# Minibinder substitutions against a Nannocystis DUF4398 protein

The target is a DUF4398 domain-containing protein from Nannocystis.

Target sequence: MPRLSLGLWLVLVFACGESPREVYTQGMKAEGEAERGPCKLVFDPQIGQNVISGDQIQSCLKGQEEALALYDKASALGLKDLDFERTRERARERAKRLQGMLTTLRELEQPEYPGGKAP

Starting binder: QSLEELEEYAERVVRREVKKAGPKHPEEIFEEAVEQAIESVRLLEEQGKATKKAVRRVAIQTFLTNFFNED

Structures and outcomes alike are computed, not measured: each effect reflects how a predicted interface is rated.

## L44D + L64I + F67Y

L44D + L64I + F67Y scores far below the starting design. Originally, L44 rests on target I47, L64 on target M101, T104 and L105, and F67 on target R97 and M101. Added polarity may suit these largely nonpolar contacts poorly, but the mutant cannot be placed reliably.

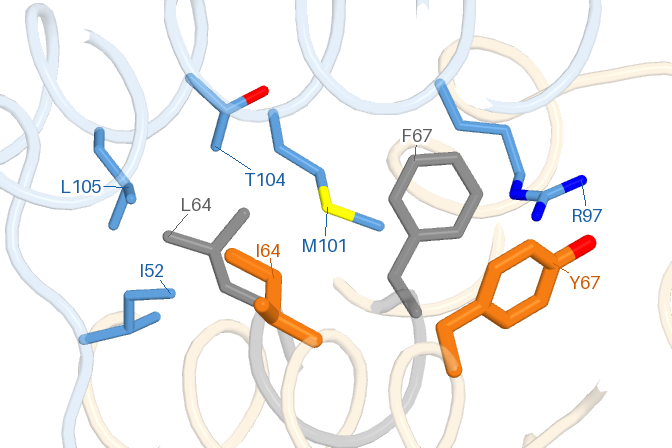
L64I and F67Y near target I52, R97, M101, T104 and L105, with old side chains gray, new ones orange and target residues blue. Only one of the repeated predictions is pictured each time, with dashes for its possible hydrogen bonds; the text follows the consensus of the predictions, so the two can differ.

## I60E + D71L

Predicted binding is weaker with I60E + D71L than for the start. The substitutions put a charge where I60 meets target L108 and remove the carboxylate that pairs with target R94. Either could matter, and the new binding geometry is uncertain.

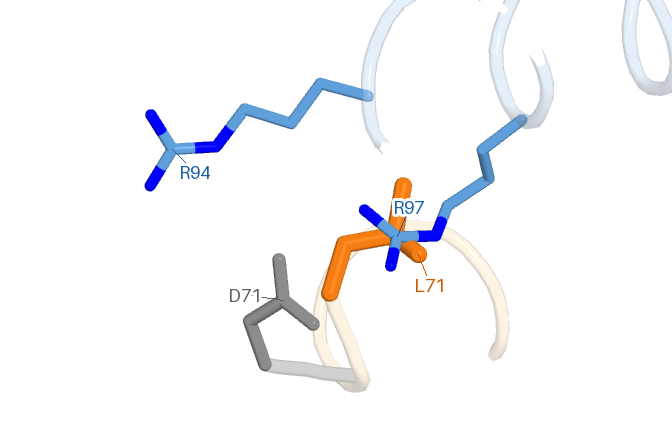
D71L laid onto the earlier pose, beside target R94 and R97.

## L43V + R56Q + Q61M

L43V + R56Q + Q61M is expected to reduce affinity sharply. In the start, L43 touches target I47, R56 touches target L108, and Q61 hydrogen-bonds to the target backbone at I52. Methionine lacks glutamine's amide, though without a dependable pose the cause stays open.

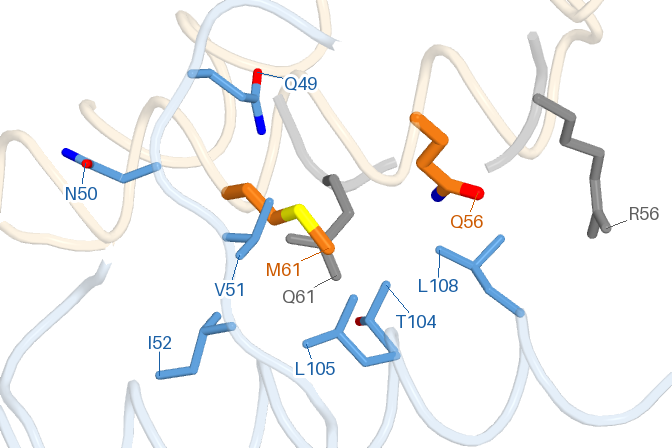
Q61M and R56Q with target residues including V51, I52 and L108.

## T65A

T65A scores above the start and becomes the running best. Threonine contacts target L41 and hydrogen-bonds to the backbone of target N50; alanine instead sits against target V51. The binder shifts, bringing its K24 to target E89 and its K53 to target L108. A smaller side chain may let helix 3 settle better against the target strand.

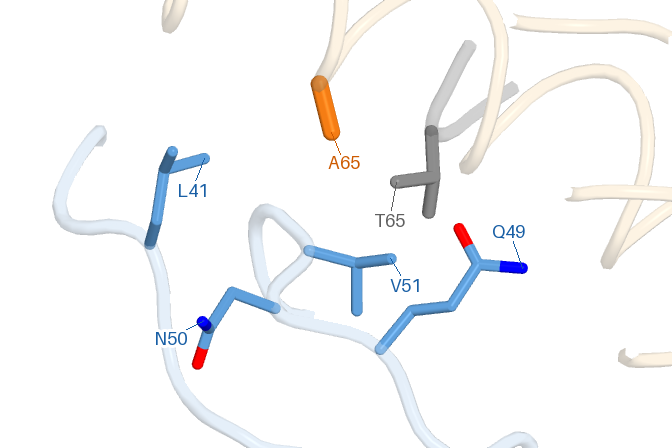
T65A beside target L41, Q49, N50 and V51.

## A65F

With A65F, predicted binding is much weaker than for the running best. The ring reaches target L41 in place of V51, and the displaced binder loses hydrogen bonds to target Q49 and L108. This site appears to have little room for bulk.

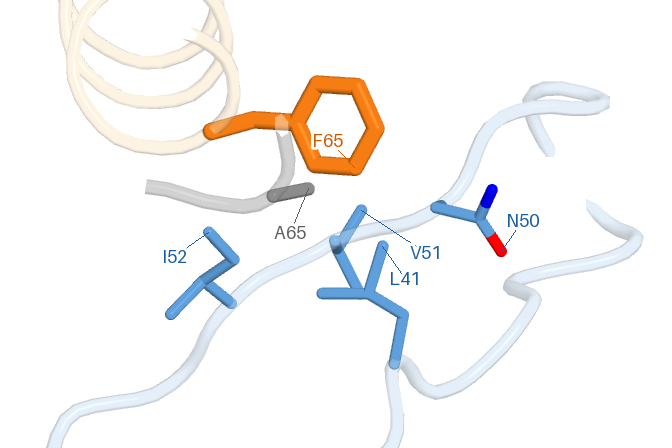
A65F beside target L41, N50, V51 and I52.

## F68A

F68A scores far below the running best. Near the end of helix 3, F68 nestles among target C39, I52, C60, R94 and L98, whereas alanine makes no lasting contact. The loss probably comes from emptying this mostly hydrophobic pocket.

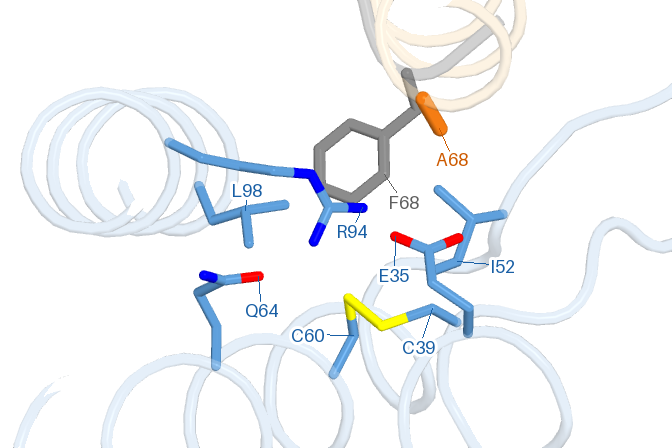
F68A among target residues including C39, I52, C60, R94 and L98.

## S40W + N69W

S40W + N69W is expected to reduce affinity greatly. S40, on helix 2, hydrogen-bonds to target Q49 and the backbone of target I47, while N69 leans on target L41. Tryptophan may be too large at either site, although no trustworthy arrangement emerges to show it.

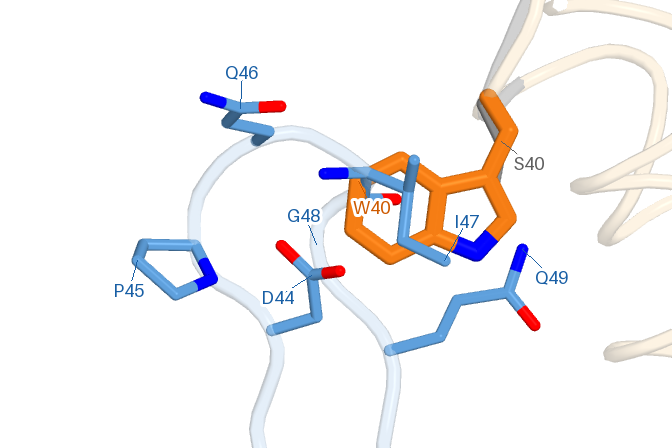
S40W laid onto the earlier pose, along target D44 to Q49.

## Q61F

Q61F makes predicted binding much weaker. Glutamine lies against target V51 and M101, but phenylalanine meets target L105, and the contacts of binder K53 with target L108 disappear. The rigid ring seems to push helix 3 into a poorer position.

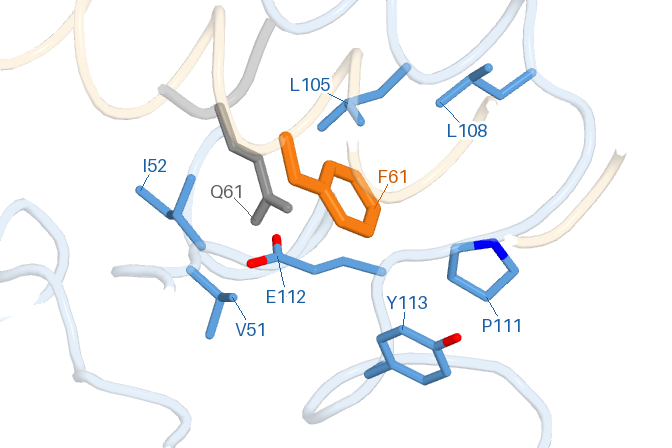
Q61F with target residues including V51, I52, L105 and L108.

## K53R + R57K + V58E

K53R + R57K + V58E scores about level with the running best and is not kept. R53 forms a salt bridge with target E112, while positions 57 and 58 give up packing against target L105 and I47, respectively. Gains and losses may cancel in the shifted pose.

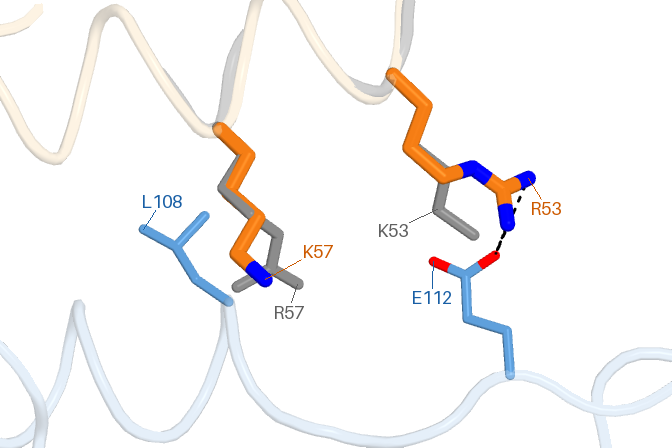
K53R and R57K near target L108 and E112, with the old binder laid onto the new pose.

## K52P + I60Y

K52P + I60Y is expected to enhance affinity, and both substitutions carry forward. Position 52 has no stable target contact before or after. Y60 covers target T104, L105 and L108, where I60 meets target M101 and T104, and binder F68 gains target L41 and I57. Better packing is a plausible cause, but neither substitution is tested alone.

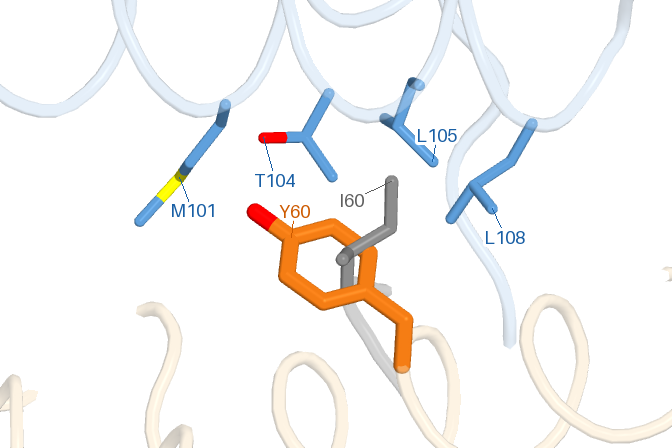
I60Y against target M101, T104, L105 and L108.

## K53A + L64V

K53A + L64V scores below the new running best. Alanine loses lysine's contact with target L108 and its hydrogen bond to the backbone of target Q110. V64 keeps target M101 but no longer reaches L105. Either side chain may now be too short.

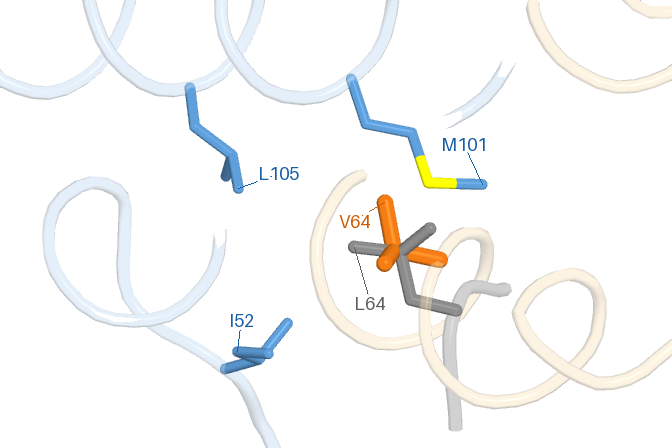
L64V beside target I52, M101 and L105.

## S40A

Predicted binding is weaker with S40A. Alanine touches target I47 but cannot make serine's hydrogen bonds to that residue's backbone or to target Q49. The hydroxyl likely helps hold helix 2 where this target loop enters a strand.

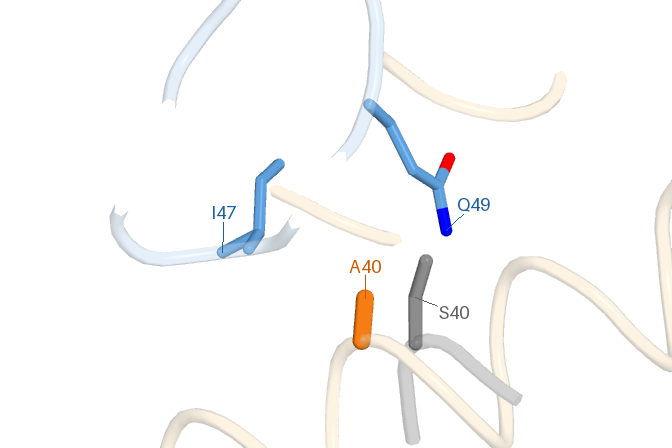
S40A beside target I47 and Q49.

## G22E + Y60V + E70D

G22E + Y60V + E70D scores far above the running best and replaces it. V60 retains only target L108, and D70 makes a backbone hydrogen bond with target R97, which E70 merely grazes. Loop position 22 still has no consistent contact. As the pose shifts, Y9 and R16 on binder helix 1 engage target E112. Recruiting that helix may explain the gain, which cannot be assigned to one substitution.

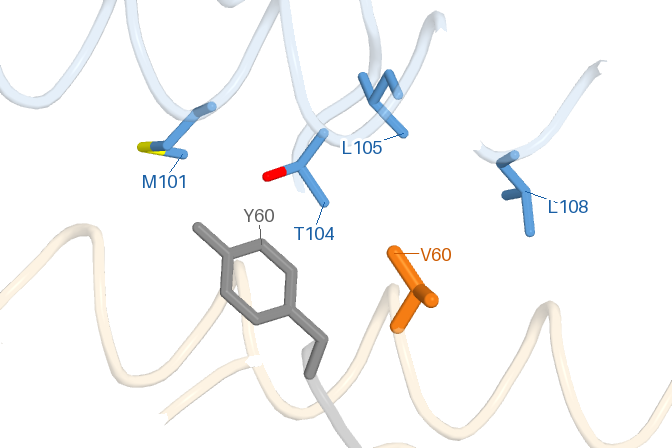
Y60V against target M101, T104, L105 and L108.

## Y9N + V60L + D70Y

Y9N + V60L + D70Y is expected to reduce affinity. N9 loses tyrosine's contacts with target E112 and P119, Y70 lets go of target R97, and position 60 moves from target L108 to M101 and T104. The salt bridges of binder R16 and K20 also break, suggesting a looser helix 1.

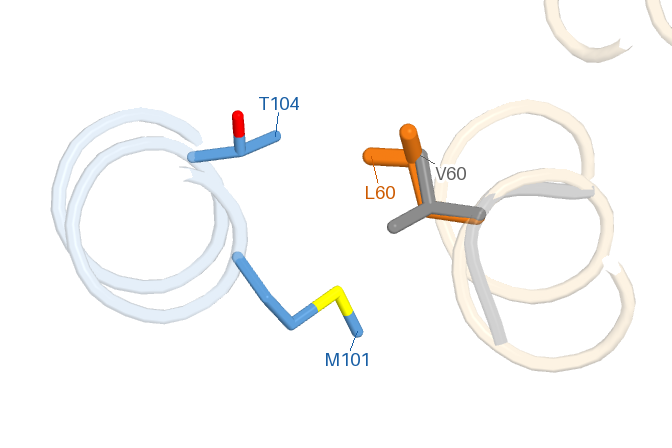
V60L near target M101 and T104, with the old binder laid onto the new pose.

## R56V + L64F

For R56V + L64F, predicted binding is far weaker. Valine keeps target L108 but loses arginine's salt bridge to target E112 and hydrogen bonds to the target backbone at E107 and Q110. F64 trades target T104 and L105 for I52 and L98. Lost polar contacts, added bulk or both could be responsible.

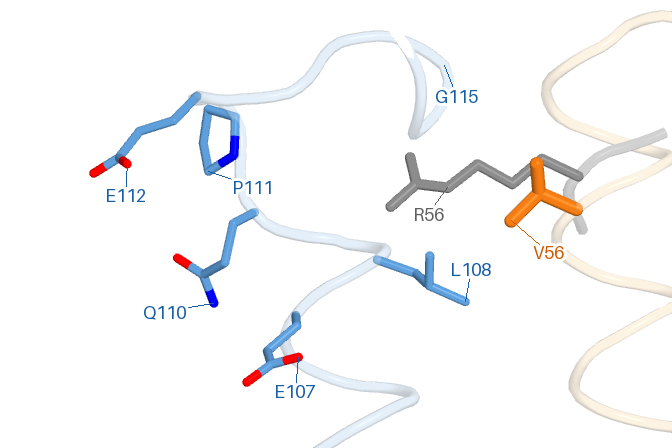
R56V with target residues including E107, L108, Q110 and E112.

## E17D + K20L + F67L

E17D + K20L + F67L scores far below the running best. Position 17 leaves the like-charged target E107, but L20 cannot keep lysine's salt bridge to it. L67 only brushes target M101, whereas F67 lies against both that residue and target R97. These losses apparently outweigh any relief from repulsion.

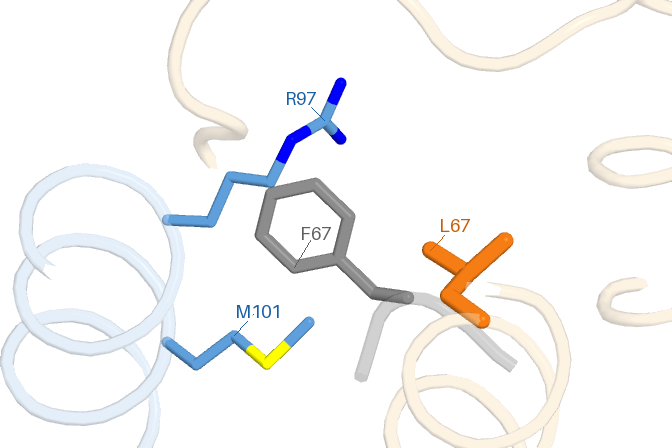
F67L beside target R97 and M101.

## K20R

K20R leaves predicted affinity essentially unchanged and is not adopted. Arginine preserves the salt bridge to target E107, so either positive side chain seems to serve. Binder R16 loses its pairing with target E112, perhaps offset by binder E17 moving away from target E107.

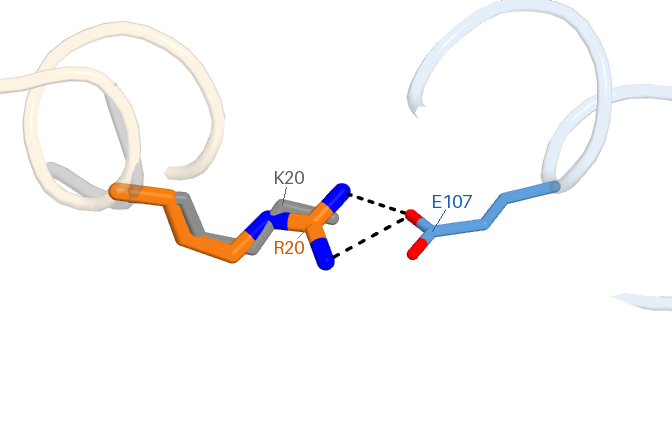
K20R beside target E107.

## Overall best: G22E + K52P + I60V + T65A + E70D

This design scores far above the start, and its interface is predicted with confidence.

Final sequence: QSLEELEEYAERVVRREVKKAEPKHPEEIFEEAVEQAIESVRLLEEQGKATPKAVRRVAVQTFLANFFNDD

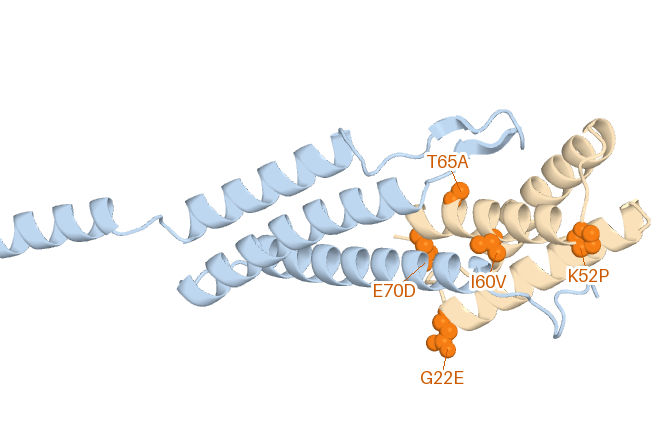
The whole final complex, with the target pale blue, the binder pale orange and side chains that differ from the start as orange spheres.

## What this target wants from a binder

The predictions favor a hydrophobic face on binder helix 3: aromatic F68 in the pocket around target C39, I52 and L98, a small alanine at 65, and V60, L64 and F67 along the target helix from R97 to L108. On helix 2, they favor a small hydrogen-bonding side chain, S40, beside target I47 and Q49.

Around this core, the best model pairs complementary polar groups. Binder Y9, R16 and R56 meet target E112, lysine or arginine at 20 meets target E107, and binder D71 meets target R97.

Single substitutions argue against phenylalanine at binder positions 61 and 65, and against alanine at 40 and 68. Resizing L64, shortening F67 and removing the polar contacts of Y9, K20 or R56 also look unfavorable, though that evidence comes only from combined substitutions.